# Fitting a nanobody to a bacterial DUF4440 protein

A leucine on a helix near the N-terminus marks this site on a bacterial DUF4440 domain-containing protein, and the starting nanobody gathers several side chains around it.

Target sequence: MDSPEAVLADEVRRLIEVVEQKRYSAMLASDVAALEDLLDDNLVYTHSFGERDDKAGYLEKVANRFFVYHEIHHSSERIIVRERCAIVAGTMRAKATVGTAIREINNSCMAVWGKSGNQWRLLAYQPTPLAG

Starting nanobody: QVQLVETGGGLVQPGGSLRLSCTASGFDFSEHPMTWYRQAPGKQRELVAVILSSPGKTNYTDSVRGRFTISRDNTKNMVYLQMNSLKPEDTAVYYCNVYGSDSWGQGTQVTVSS

This is the structural model for those sequences.
Amino acid sequence: MDSPEAVLADEVRRLIEVVEQKRYSAMLASDVAALEDLLDDNLVYTHSFGERDDKAGYLEKVANRFFVYHEIHHSSERIIVRERCAIVAGTMRAKATVGTAIREINNSCMAVWGKSGNQWRLLAYQPTPLAG
Amino acid sequence: QVQLVETGGGLVQPGGSLRLSCTASGFDFSEHPMTWYRQAPGKQRELVAVILSSPGKTNYTDSVRGRFTISRDNTKNMVYLQMNSLKPEDTAVYYCNVYGSDSWGQGTQVTVSS
Repeated sequence: MDSPEAVLADEVRRLIEVVEQKRYSAMLASDVAALEDLLDDNLVYTHSFGERDDKAGYLEKVANRFFVYHEIHHSSERIIVRERCAIVAGTMRAKATVGTAIREINNSCMAVWGKSGNQWRLLAYQPTPLAG
Repeated sequence: QVQLVETGGGLVQPGGSLRLSCTASGFDFSEHPMTWYRQAPGKQRELVAVILSSPGKTNYTDSVRGRFTISRDNTKNMVYLQMNSLKPEDTAVYYCNVYGSDSWGQGTQVTVSS
């Protein structure tokens, strides 16, 4: 039996799927302005290589084309919803140029979205590279 | 910033009806679920009803299901709560809100008493 809390949680999961897609689309397009709107000011972004960036560092790397995505395939396998927080557990496969090297990326990942005002923004990202 | 103004409360006898109204501003109203909560004295605020941004998707807590109807008018940025077959346990201050907002209006008092 559905409850109003369950209905709201389902709607939040749908909204989180939308902002996840927008983020990956913006990454693929190197769209700095879109990413700036989607990232929280206190962002902790961990890359597949283990390095961490804050929001300014991440956006600088996008603007300078330090990493350029050529294709991205992602899925959200589970979305845990709390009042102002949503946690996405999923997978991400990509082909990218990082510095001078072409990389095949295959990660399980965890993304944390926070709601500030009426807007969901990414607070944290943590991938784990998968073997093969 | 989110602003919410509730009206329509009052004193009514058991079995009576009231219609609450809520005017909302400071956000893109048509894109967000809207809710009604209530708070009786000494109790925590409880979620009573929800209406999603898509037409026709509503839900209610069990204690009001079949008696209360939430609706919205996206052209006027308004959400409504039609309350029928009112009972003394419905006595509370009623608040509307947009999901996830920390901004609250003053609420509107509903008192069900003989």

Every structure and every effect on binding here comes from computation, not experiment. Numbering runs sequentially along each chain, without an antibody scheme.

The leucine is the target's L8, touched by the binder's P33, T35, V50 and Y99. Nearby, the binder's F27 and D102 meet target loop residues N118 and R84, respectively. Each variant is built on, and compared with, the best design so far: the template.

## 1. T35A+L52F

Should we expect T35A+L52F to leave binding intact, or change it? Change it, much for the worse, in the prediction. In the template, T35 rests on the target's L8, and L52 on V7 and E11. The variant cannot be placed confidently. Alanine may leave a gap, or phenylalanine may crowd the helix.

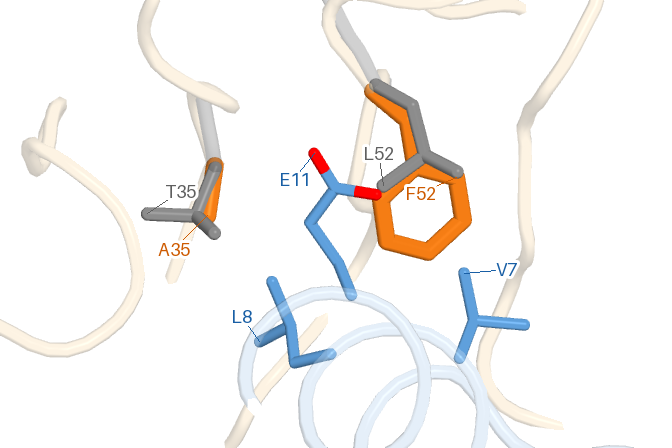
T35A+L52F laid onto the template's pose near V7, L8 and E11, with old side chains gray, new ones orange and target residues blue. Dashes in these pictures mark polar contacts in a single prediction; a bond that most other predictions lack is treated as absent in the text.

## 2. P33M+S53T+D102E

Which direction does binding move with P33M+S53T+D102E? Nowhere; the prediction stays about flat. M33 covers the target's L8 and E11 as proline did, T53 only grazes E11, and the longer E102 keeps the salt bridge to R84. The replacements seem to do the same jobs, and the template stays.

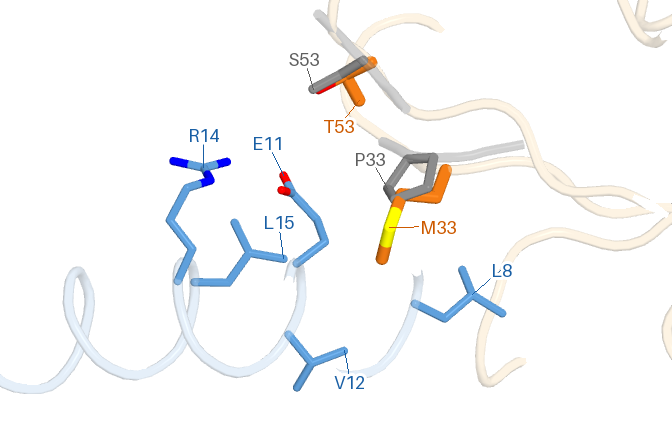
P33M+S53T beside the target's L8, E11, R14 and L15.

## 3. F27L+N59R+Y99I

True or false: F27L+N59R+Y99I strengthens binding. False; predicted binding weakens. The mutations disturb separate patches: F27 against the target's N118, N59 against S3, P4 and V7, and Y99 against L8 and V12. With no reliable pose, we cannot tell which matters most.

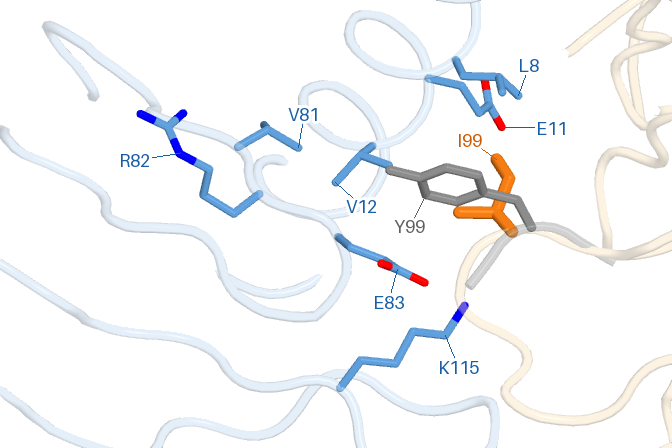
Y99I near the target's L8, V12 and K115.

## 4. V50I+L52I+S53K

Can you tell me whether V50I+L52I+S53K improves affinity? No, predicted affinity drops sharply, and the pose becomes uncertain. V50 and L52 normally cover the target helix from P4 to E11. Isoleucines keep the hydrophobicity but alter the shape, while lysine brings positive charge toward R14 as well as E11. Either change could be costly.

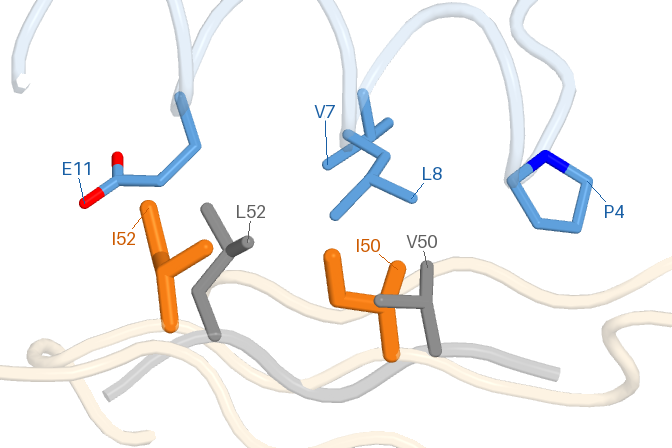
V50I+L52I facing the target's P4, V7, L8 and E11.

## 5. S53T+S54D

What happens to binding in the S53T+S54D variant? It likely stays put. T53 brushes the target's E11 much as serine did, and position 54 has no lasting contact as either residue. Little changes at the mutated positions, and we keep the template.

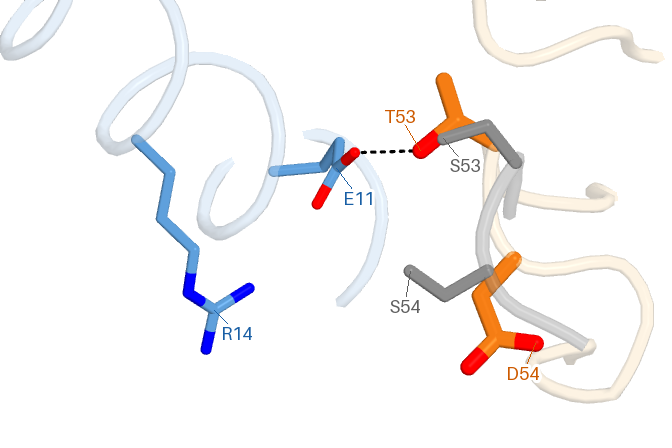
S53T+S54D near the target's E11 and R14.

## 6. N59F+Y99S+D102T

Will N59F+Y99S+D102T preserve binding, or change it? Change it for the worse, by prediction, leaving no dependable pose. Serine removes the ring that covers the target's L8 and V12, threonine cannot form a salt bridge with R84, and phenylalanine adds bulk beside P4. Any of these might contribute.

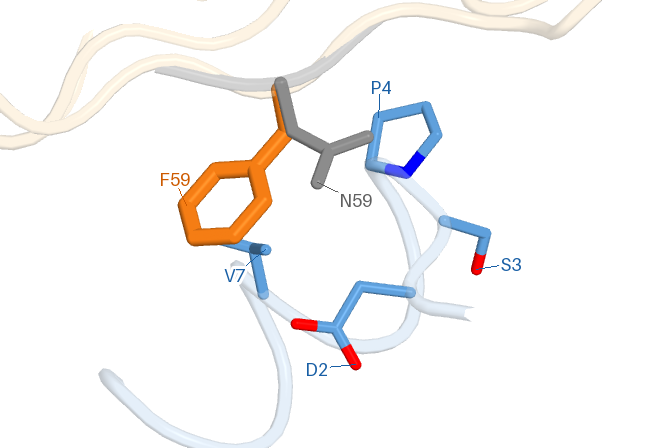
N59F laid onto the template's pose beside the target's D2, S3, P4 and V7.

## 7. G26L+D102L

Which way does binding move with G26L+D102L? Upward, the prediction says. L102 gives up the salt bridge and instead lies against the target's R84, whose long side chain offers nonpolar surface. L26, like glycine, only skims N118, while the binder's H32 now reaches it. An exposed salt bridge may be worth little in water, but neither mutation can claim the gain alone. This becomes the template.

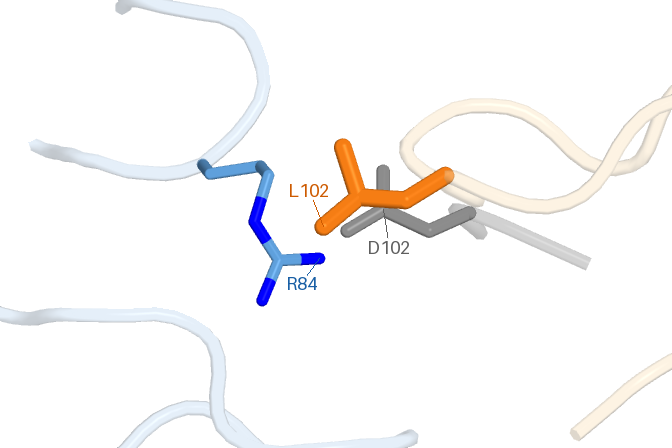
D102L beside the target's R84.

## 8. T35V+N59F+Y99H

True or false: T35V+N59F+Y99H tightens binding. False; predicted binding is far weaker, with no trustworthy pose. Valine removes a hydroxyl beside the target's L8, and histidine puts a smaller, polar ring where tyrosine meets L8, V12 and E83. N59F appears in a second losing variant, which makes it suspect without isolating it.

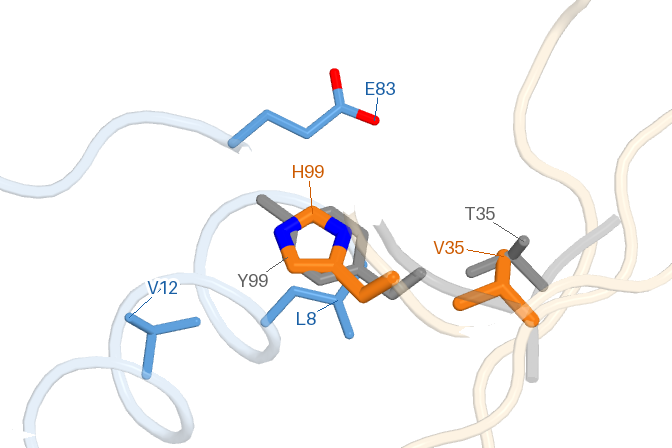
T35V+Y99H near the target's L8, V12 and E83.

## 9. Y99N+L102E

Would you say Y99N+L102E improves affinity? No, computed affinity drops. N99 retains the target's L8 and a backbone hydrogen bond to K115, but loses V12 and E83. E102 restores the salt bridge to R84, which apparently cannot offset the cost, perhaps that of poorer hydrophobic cover.

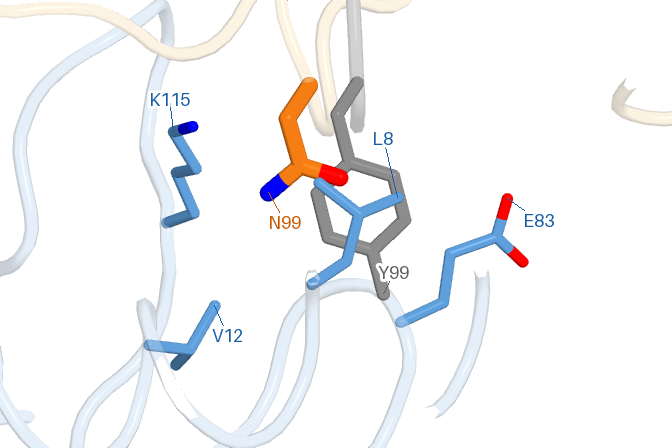
Y99N among the target's L8, V12, E83 and K115.

## 10. H32E+S53T+Y99P

What becomes of binding with H32E+S53T+Y99P? It likely goes up, and by a lot. Where H32 simply leaned on the target's N118, E32 hydrogen-bonds to it and forms a salt bridge with K115. T53 now hydrogen-bonds to E11 and R14. P99 lets go of E83 but keeps L8, V12 and the backbone bond to K115.

Elsewhere, the binder's V2 reaches G117, and F27 gains a backbone bond to N118 and a contact with Q119. S53T came with no gain earlier, so its bonds may depend on a fit that the other mutations create. All three enter the template.

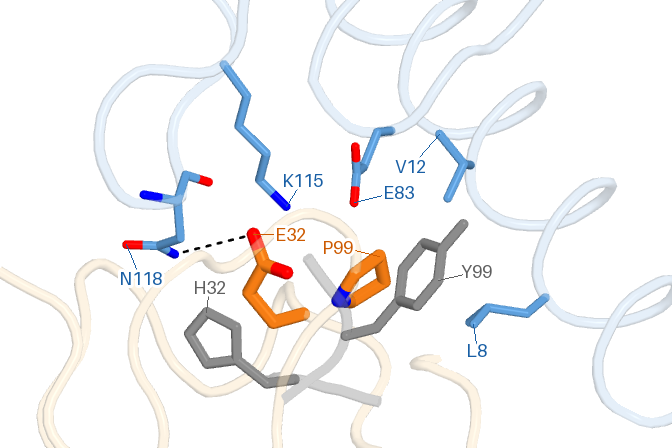
H32E+Y99P with the target's L8, V12, K115 and N118.

## 11. L26I+F27L

Should L26I+F27L leave binding intact, or change it? Change it, for the worse, in the model. Both positions still engage the target's N118, but L27 loses the ring's contact with Q119. The binder's V2 also leaves G117, and T53 releases R14. Even conservative hydrophobic swaps seem to loosen this arrangement.

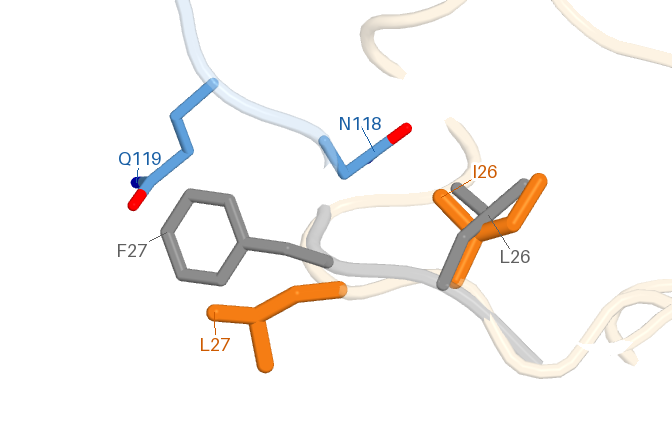
L26I+F27L beside the target's N118 and Q119.

## 12. E31L+P99Y+L102E

Where does binding go with E31L+P99Y+L102E? Steeply downward, by prediction, and no pose is convincing. E31 has hardly any contact with the target's L15, whereas P99 sits on L8 and V12, and L102 on R84. Undoing those latter two contacts is a plausible cause, though E31L cannot be excluded.

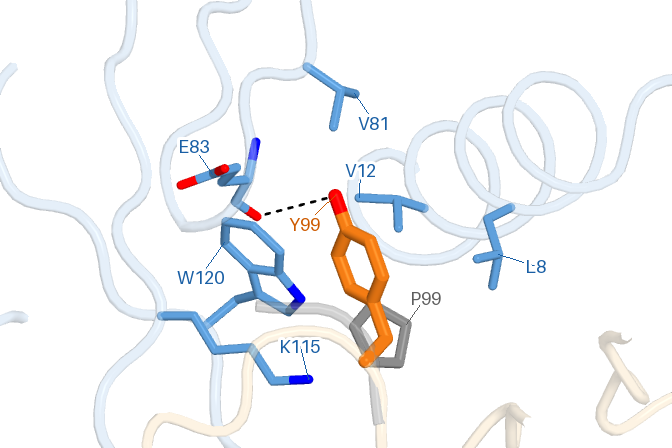
P99Y near the target's L8, V12, E83 and K115.

## 13. L26G+P99Y

True or false: L26G+P99Y strengthens binding. False; modelled binding is much weaker. Y99 keeps proline's contacts, adds the target's E83 and hydrogen-bonds to the backbone of R82. Yet G26 loses N118, V2 loses G117, and F27 gives up Q119 and its backbone bond to N118. Leucine and proline may help position CDR1 against that loop, which would matter more than tyrosine's extra reach.

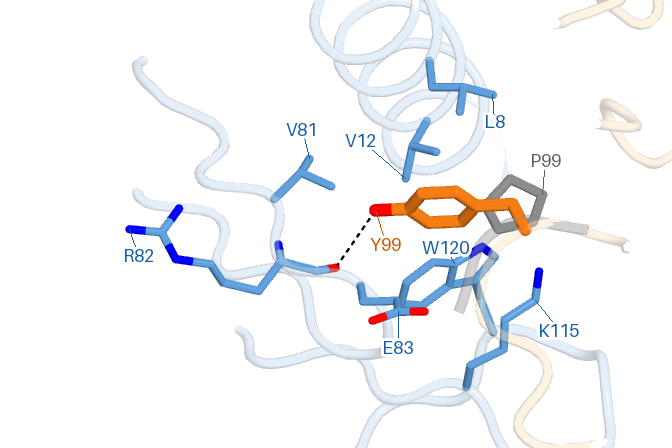
P99Y among the target's L8, V12, R82, E83 and K115.

## 14. F27Y+G100T

Could you tell me whether F27Y+G100T raises affinity? No, predicted affinity falls a long way. T100 presses on the target's E83 and W120 but loses glycine's backbone bond to R84. Y27 still touches N118, without the backbone bond or the Q119 contact, and V2, L26 and E32 all lose contacts with that loop. The added bulk may shift the binder out of position.

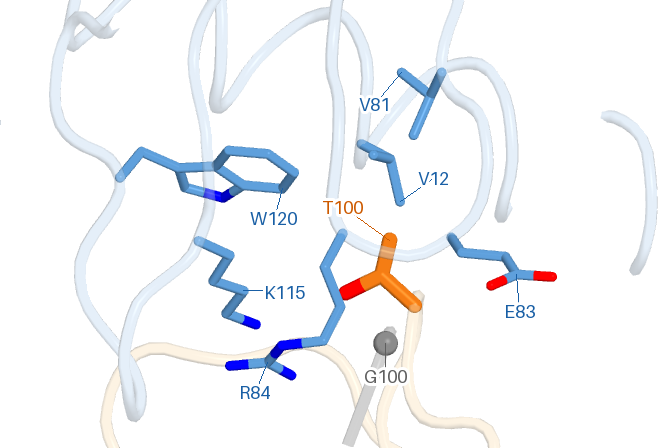
G100T near the target's E83, R84 and W120.

## 15. K57R+S101G

What happens to binding in the K57R+S101G variant? It likely goes up. Position 57 has no stable target contact before or after, and position 101 only grazes the target's R84 either way. The contacts do not explain the gain. Both mutations join the template.

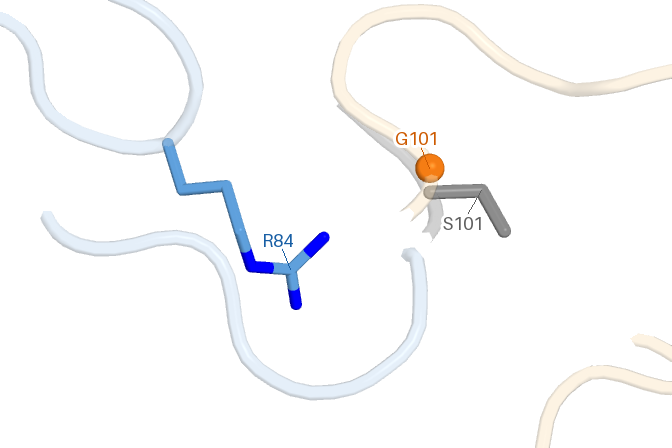
S101G near the target's R84.

## 16. F27S+G100S

Should we expect F27S+G100S to preserve binding, or change it? Change it, for the worse, as computed. Both serines keep their backbone bonds and add hydrogen bonds, S27 to the target's Q119 and S100 to the backbone of E83. The binder's E31 even pairs with K22. But the phenyl ring is gone and E32 loses its bond to N118, so the new polar contacts seem a poor trade. The template stays.

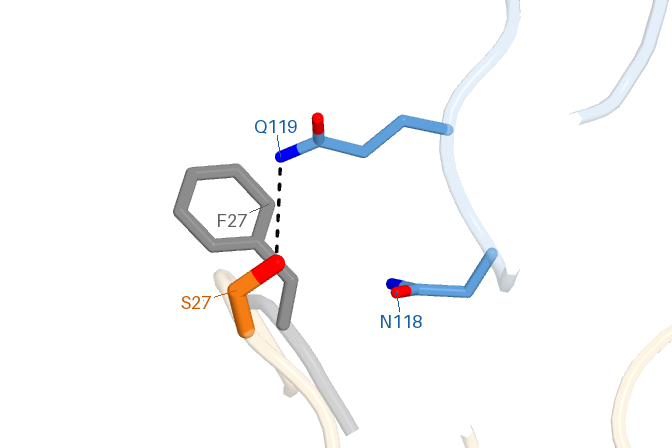
F27S beside the target's N118 and Q119.

## What this target wants

The best design is variant 15, carrying G26L+H32E+S53T+K57R+Y99P+S101G+D102L. It is predicted to bind far better than the start, with a confidently modelled interface.

Final nanobody: QVQLVETGGGLVQPGGSLRLSCTASLFDFSEEPMTWYRQAPGKQRELVAVILTSPGRTNYTDSVRGRFTISRDNTKNMVYLQMNSLKPEDTAVYYCNVPGGLSWGQGTQVTVSS

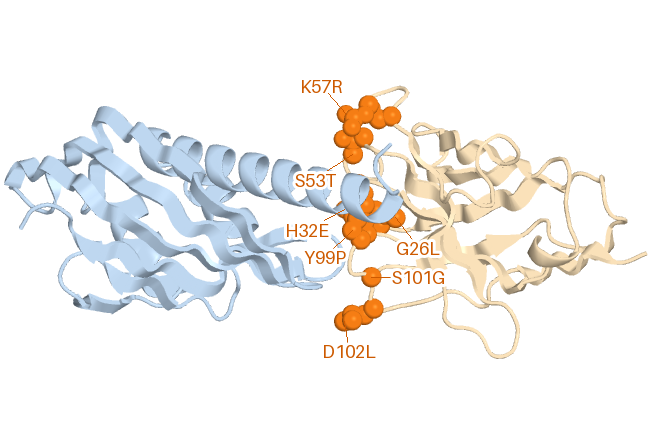
The final complex, target pale blue and binder pale orange, with side chains that differ from the start as orange spheres.

Along the target helix from P4 to L15, the predictions favor close-fitting, mostly nonpolar cover from the binder's P33, T35, L47, V50, L52 and P99. At its edges they favor modest polar residues: N59 near D2, and T53 at E11 and R14.

Around the target's K115, N118 and Q119, they favor an acid at binder position 32, leucine at 26 and phenylalanine at 27. Beside R84, they favor glycine at 100 and leucine at 102, with no need for a salt bridge.

They discourage reshaping 35, 50 or 52, enlarging 59 or 100, replacing F27, and exchanging P99 for tyrosine. These mutations were all made in combination, so the preferences belong to groups more firmly than to single residues. Above all, the predictions argue against adding a local contact at the cost of the grip on the target's N118 loop.